Researcher: The target is ribosome hibernation promoting factor from Planctomycetota.

Target sequence: MNSPMKINTIARHVELTQTIEEYVMKKAERLPRYFDRIESIEIIIDKSHHDFEIEVISYIEHGDPIVARSESQDMYACIDQCMDRAVRQLSDHKSRLQDRKHNTGS

Starting nanobody, numbered sequentially: EVQLVESGGGQVETGGSLRLSCQASGSTSNILTVAWFRQRPGKEREFVATILLFGDDTTYGSSVKGRFTISRDNAKSTVYLQMNSLKPEDTAVYYCYATTLGGDSWGQGTQVTVSS

The predicted pose of the binder on its target:
């Protein structure tokens, strides 16, 4: 059984309920399905006035960090939007690596 | 806004050690994470290590785990990368990367050259 990937959540200016923490973790744990060479995931949640702001930072083995951001007055919508963006970015990254493998033969 | 300056690079023999420093200036209280990356000529940057500044959590890339240690000096706004048991494959420009509330910053890089 493989050890789980390291996923860390940082909350600023807001206290996360256990339910929200579990929701964030459940979403983040699915990210390796879209690209499996993730070294760690860092999730930053902040609140300013009426808006939540979320960053999902995927540190991947090769390449710059993949950073997704979202902003919404609704916490769950903010999480969903940010995770959807992370999924698309990771999927795109996987596609680029598969193209290189076929083209270069390395 | 945060500025990052790397130092400590140089030439070293296989098996040797170097310690890189990343000194942050500007709005340093906004920094949430610091990471090291490296880039060989003609290749993408690759992840080396990261540290959360609001905890002790560190993560290492598989190629450096056990040989490199990331740490910080709270008093000096400085993050270090101790590199031991260096190999020719570690030859690269090493970059410091910091994440803040609303952006990220890269340093200019420091060259590490490991000779056989």

Modeller: All structures and binding effects here come from computation, with no measurement behind them.

Researcher: Good or bad for binding: tryptophan in place of the binder's Thr99, in CDR3?

Modeller: Bad, by prediction. Thr99 rests against the target's Ile57, whereas the tryptophan design has no reliable binding pose. The large indole may be hard to accommodate here. The starting design remains the parent sequence.

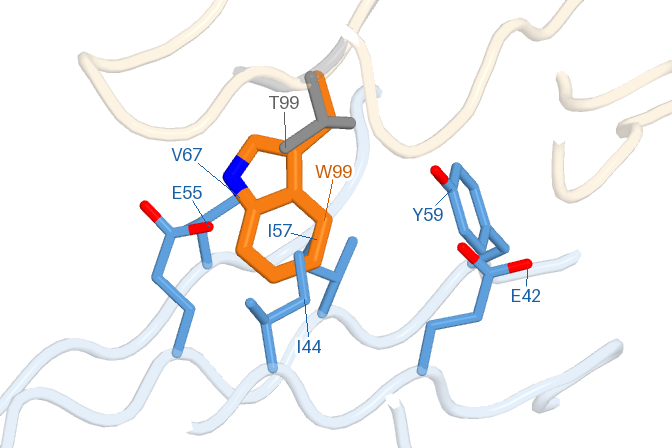
Tryptophan in place of Thr99, overlaid on the parent's pose near target Ile44, Ile57 and Val67, with the old side chain gray, the new one orange and target residues blue. In every panel, a dashed line is a polar contact in that particular model; the text counts only contacts that most of the models share.

Researcher: Would you keep or drop aspartate in place of Phe54, in CDR2?

Modeller: Drop it; predicted binding suffers badly. Phe54 lies against the target's Arg12, and with aspartate the complex becomes uncertain. An acid might seem a natural partner for arginine, but the ring's broad surface probably matters more.

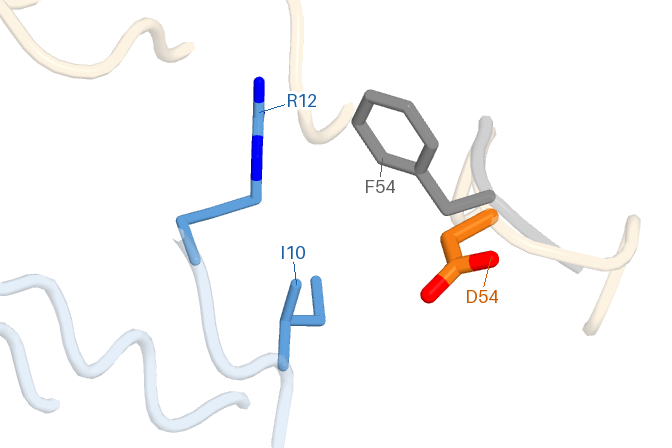
Aspartate in place of Phe54, overlaid on the parent's pose beside target Ile10 and Arg12.

Researcher: Does that same aspartate gain binding when paired with serine in place of Thr33, in CDR1?

Modeller: No, the predicted loss is large. Thr33 contacts the target's Glu42 and hydrogen-bonds to its Tyr59, but this design again lacks a dependable pose. Aspartate does that alone, so serine's own effect is unknown.

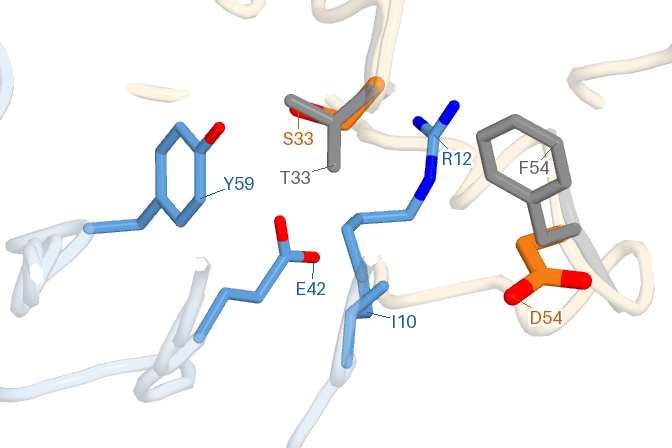
Serine in place of Thr33 and aspartate in place of Phe54, overlaid on the parent's pose near target Ile10, Arg12, Glu42 and Tyr59.

Researcher: Is phenylalanine in place of Leu101, in CDR3, good or bad?

Modeller: Good, in the prediction. Leucine touches the target's Arg12 and Asp46; phenylalanine keeps Asp46 and meets Glu53 instead of Arg12. A wider, flat side chain may cover this surface better. This becomes the parent sequence.

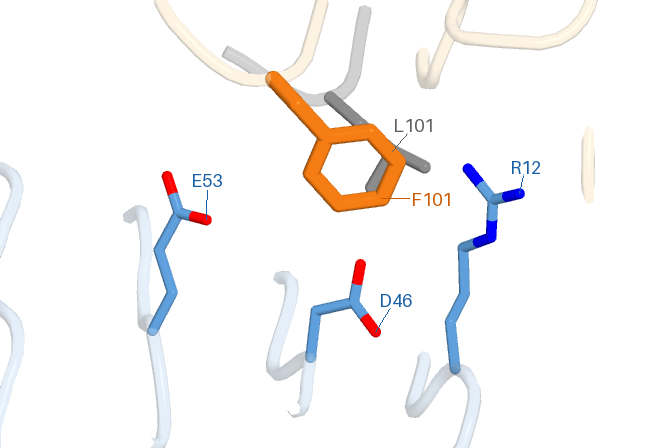
Phenylalanine in place of Leu101, with target Arg12, Asp46 and Glu53.

Researcher: Keep or drop isoleucine in place of Leu52, in CDR2, together with valine in place of Thr99?

Modeller: Keep them; modelled binding improves. Valine holds threonine's contact with the target's Ile57, and trading a hydroxyl for a methyl plausibly suits that nonpolar neighbour. Yet isoleucine touches only the target's Asn8, where leucine also reached Ile10 and Glu42, and the binder's Thr33 and Thr50 lose hydrogen bonds. The contacts don't readily explain the gain, and neither replacement can be credited alone. Both join the parent sequence.

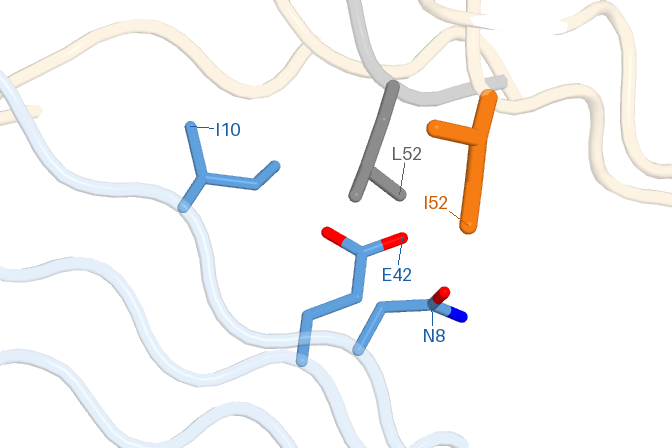
Isoleucine in place of Leu52, with target Asn8, Ile10 and Glu42.

Researcher: Should arginine in place of the binder's Thr59, in CDR2, count as a gain of binding?

Modeller: No, it is expected to lose a great deal. Threonine only grazes the target's Lys6 and Glu39. Arginine presses against Lys6 and Ser40 and hydrogen-bonds to the Glu39 backbone, but the binder's Thr58 loses its backbone hydrogen bond to Lys6. A long, positive side chain may unsettle that lysine.

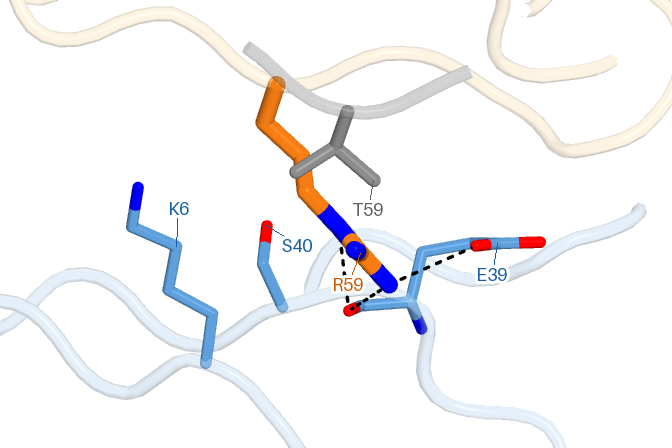
Arginine in place of Thr59, with target Lys6, Glu39 and Ser40.

Researcher: Good or bad: leucine in place of the parent's Val99?

Modeller: Very bad, as computed. Both side chains meet the target's Ile57, and the binder even picks up contacts with the target's Arg12 and Glu42, so the contacts leave the loss unexplained. Valine branches right beside the backbone, and that compact shape may fit better.

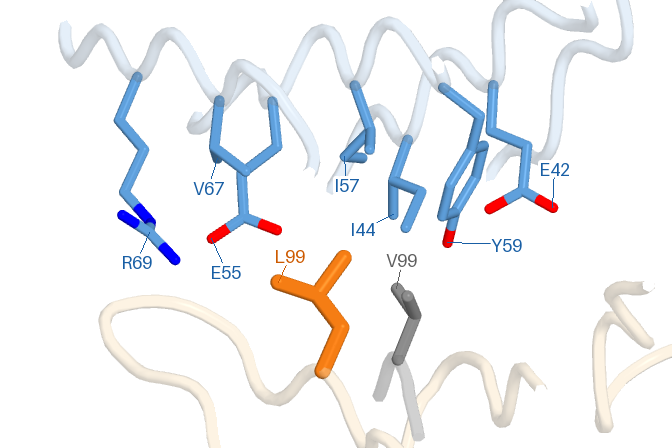
Leucine in place of Val99, with target Ile44, Glu55, Ile57 and Val67.

Researcher: Would you keep isoleucine in place of Ala35, in CDR1?

Modeller: Drop it; predicted binding falls sharply. Alanine just brushes the target's Tyr59, and isoleucine leaves no convincing pose. There is probably little spare room beside that ring.

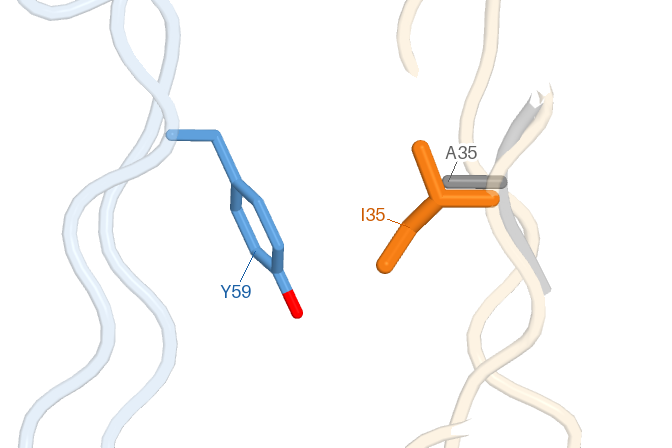
Isoleucine in place of Ala35, with target Tyr59.

Researcher: Is phenylalanine in place of Val99 a gain-of-binding replacement?

Modeller: No, it loses binding in the model. The ring extends valine's contact with the target's Ile57 to Ile44, Glu55 and Val67, but touching more doesn't mean fitting better. Size alone can't be the rule, since leucine fares worse still; the position seems to prefer a short, branched shape.

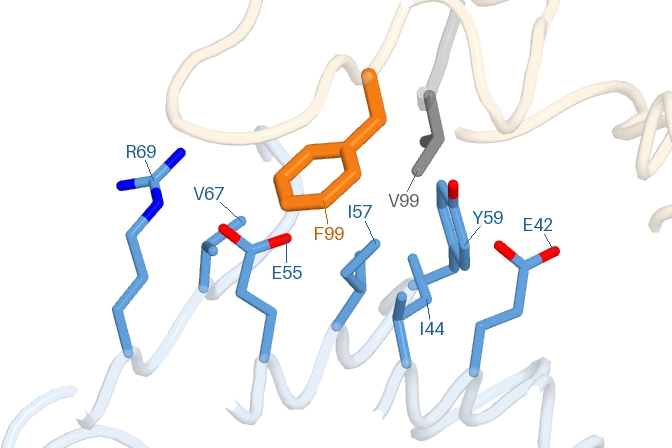
Phenylalanine in place of Val99, with target Ile44, Glu55, Ile57 and Val67.

Researcher: Good or bad for binding: glycine in place of Tyr97, in CDR3?

Modeller: Bad, by a wide predicted margin. Tyrosine sits against the target's Tyr59 and Pro65, while glycine makes no lasting contact. The binder's Phe101 and Trp106 also lose touch with the target's Arg12 and Asp64, respectively. Removing the ring likely leaves a gap and loosens the loop.

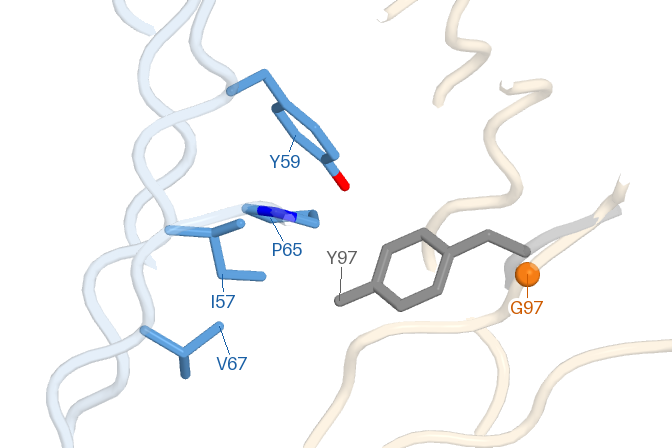
Glycine in place of Tyr97, with target Ile57, Tyr59, Pro65 and Val67.

Researcher: Keep or drop arginine in place of Asp104, in CDR3?

Modeller: Keep it; predicted binding improves greatly. Aspartate forms a salt bridge with the target's Arg69. Arginine pairs with the target's Glu55 instead and also lies against Val67. Its length probably lets it combine charge pairing with nonpolar contact. This design is now the parent sequence.

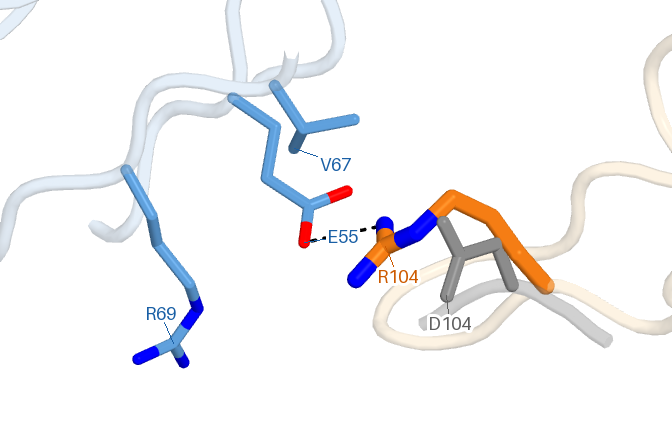
Arginine in place of Asp104, with target Glu55, Val67 and Arg69.

Researcher: Is there a gain from tryptophan in place of Asn30, in CDR1, plus serine in place of Gly102, in CDR3?

Modeller: No, the pair is computed to be about neutral. Tryptophan only skims the target's Arg12, as asparagine does, and serine gives up glycine's faint contact with the target's Glu55. Both positions seem peripheral, and the parent sequence stands.

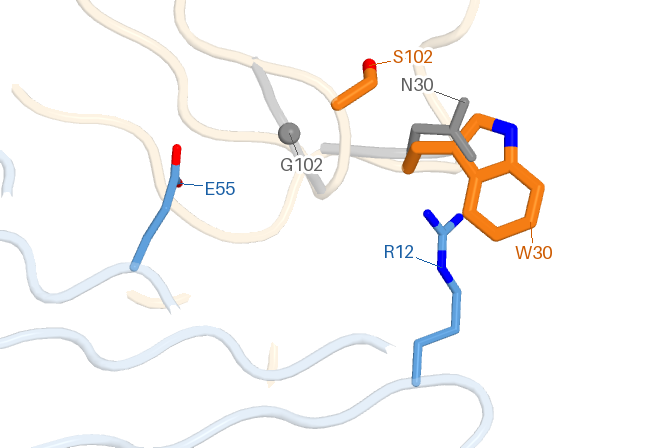
Tryptophan in place of Asn30 and serine in place of Gly102, with target Arg12 and Glu55.

Researcher: Is serine in place of the binder's Asp57, in CDR2, good or bad?

Modeller: Neither, by prediction. A salt bridge to the target's Lys6 becomes a hydrogen bond to the same residue, suggesting that a polar partner suffices. The parent sequence retains aspartate.

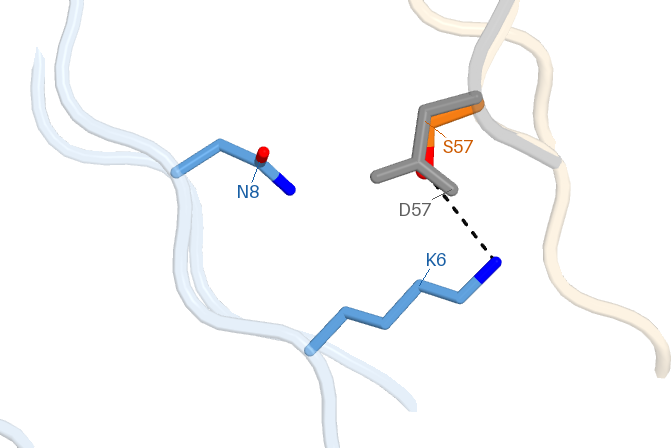
Serine in place of Asp57, with target Lys6 and Asn8.

Researcher: Would you keep or drop leucine in place of the binder's Thr100, in CDR3?

Modeller: Either way; expected binding hardly shifts. Threonine has a glancing contact with the target's Ile44, and leucine an equally faint one with Glu55, so the extra nonpolar surface probably goes unused. Threonine stays.

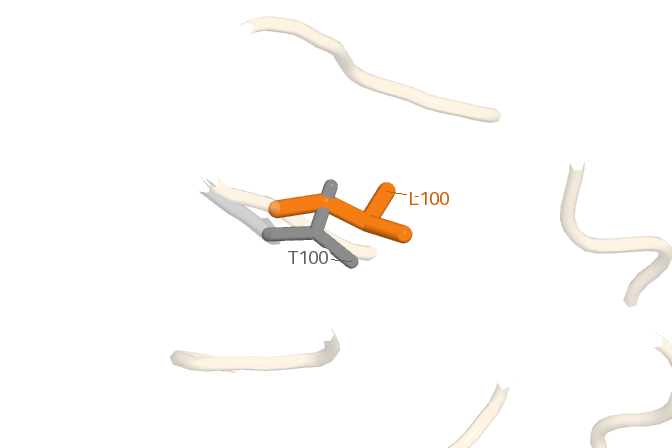
Leucine in place of Thr100, with no target residue near enough to draw.

Researcher: Should serine in place of Gly103, in CDR3, be considered a gain?

Modeller: No, modelled binding is about the same. Glycine has no consistent target contact, and serine scarcely reaches the target's Glu55, apparently too little to matter. Glycine stays.

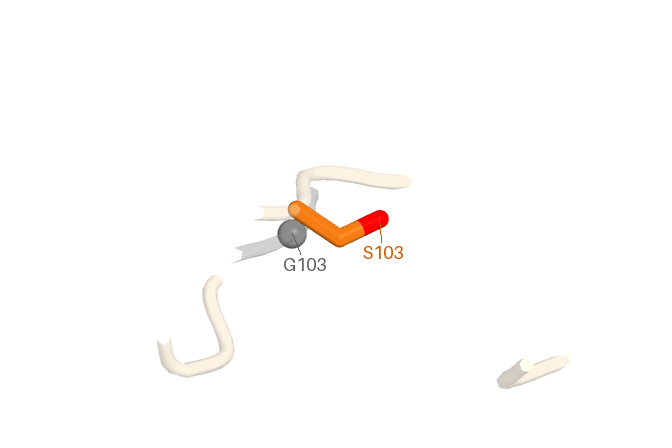
Serine in place of Gly103, with no target residue near enough to draw.

Researcher: Good or bad: aspartate in place of Ala35, along with phenylalanine in place of Thr50, in CDR2?

Modeller: Bad, with a large predicted loss. In the parent sequence, Thr50 rests on the target's Tyr59 and Ala35 lightly touches it; with both replaced, no trustworthy pose emerges. A buried charge, a crowding ring or both could be responsible.

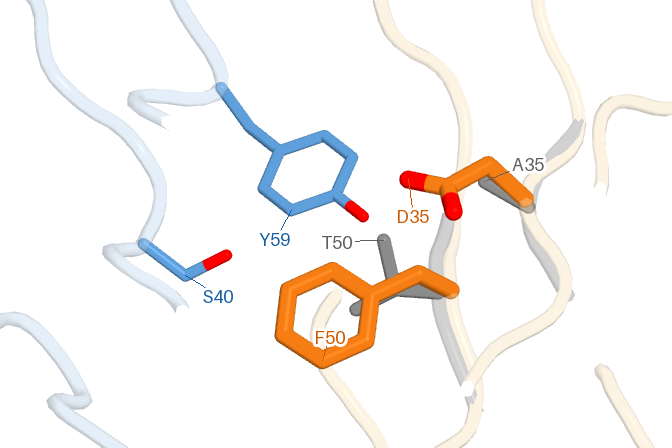
Aspartate in place of Ala35 and phenylalanine in place of Thr50, overlaid on the parent's pose near target Ser40 and Tyr59.

Researcher: Which design is best overall?

Modeller: The one carrying Ile52, Val99, Phe101 and Arg104. It is predicted to bind far better than the starting nanobody, with a confidently modelled interface.

Final sequence: EVQLVESGGGQVETGGSLRLSCQASGSTSNILTVAWFRQRPGKEREFVATIILFGDDTTYGSSVKGRFTISRDNAKSTVYLQMNSLKPEDTAVYYCYAVTFGGRSWGQGTQVTVSS

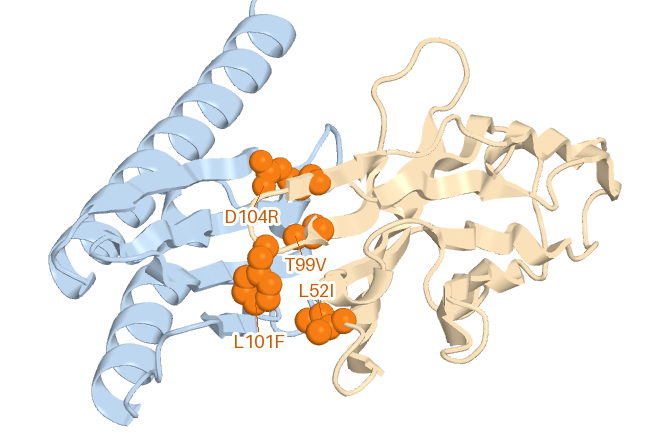
The whole final complex, with the target pale blue, the binder pale orange and side chains that differ from the start as orange spheres.

Researcher: What does this target want from a binder?

Modeller: The predictions favor aromatic cover for the target's Tyr59 and Pro65, supplied by the binder's Tyr97 and framework residues Phe37, Phe47 and Trp106. Alongside, the binder's Arg45 and Phe47 make backbone hydrogen bonds to the target's Gly63 and Glu61, while its Glu44 and Arg45 pair with the target's Arg100 and Asp64, though none of these framework residues is varied here.

In CDR3, they favor a short, branched residue at 99 against the target's Ile57, phenylalanine at 101 over its Arg12, Ile44 and Asp46, and arginine at 104 reaching its Glu55 and Val67. In CDR2, aspartate or serine at 57 suits the target's Lys6, and Ile52 is supported only in combination with Val99. Binder positions 30, 100, 102 and 103 appear tolerant but offer no gain.

On the binder, the predictions argue against leucine or aromatic rings at 99, extra bulk at 35, arginine at 59, and giving up the ring of Phe54 or Tyr97.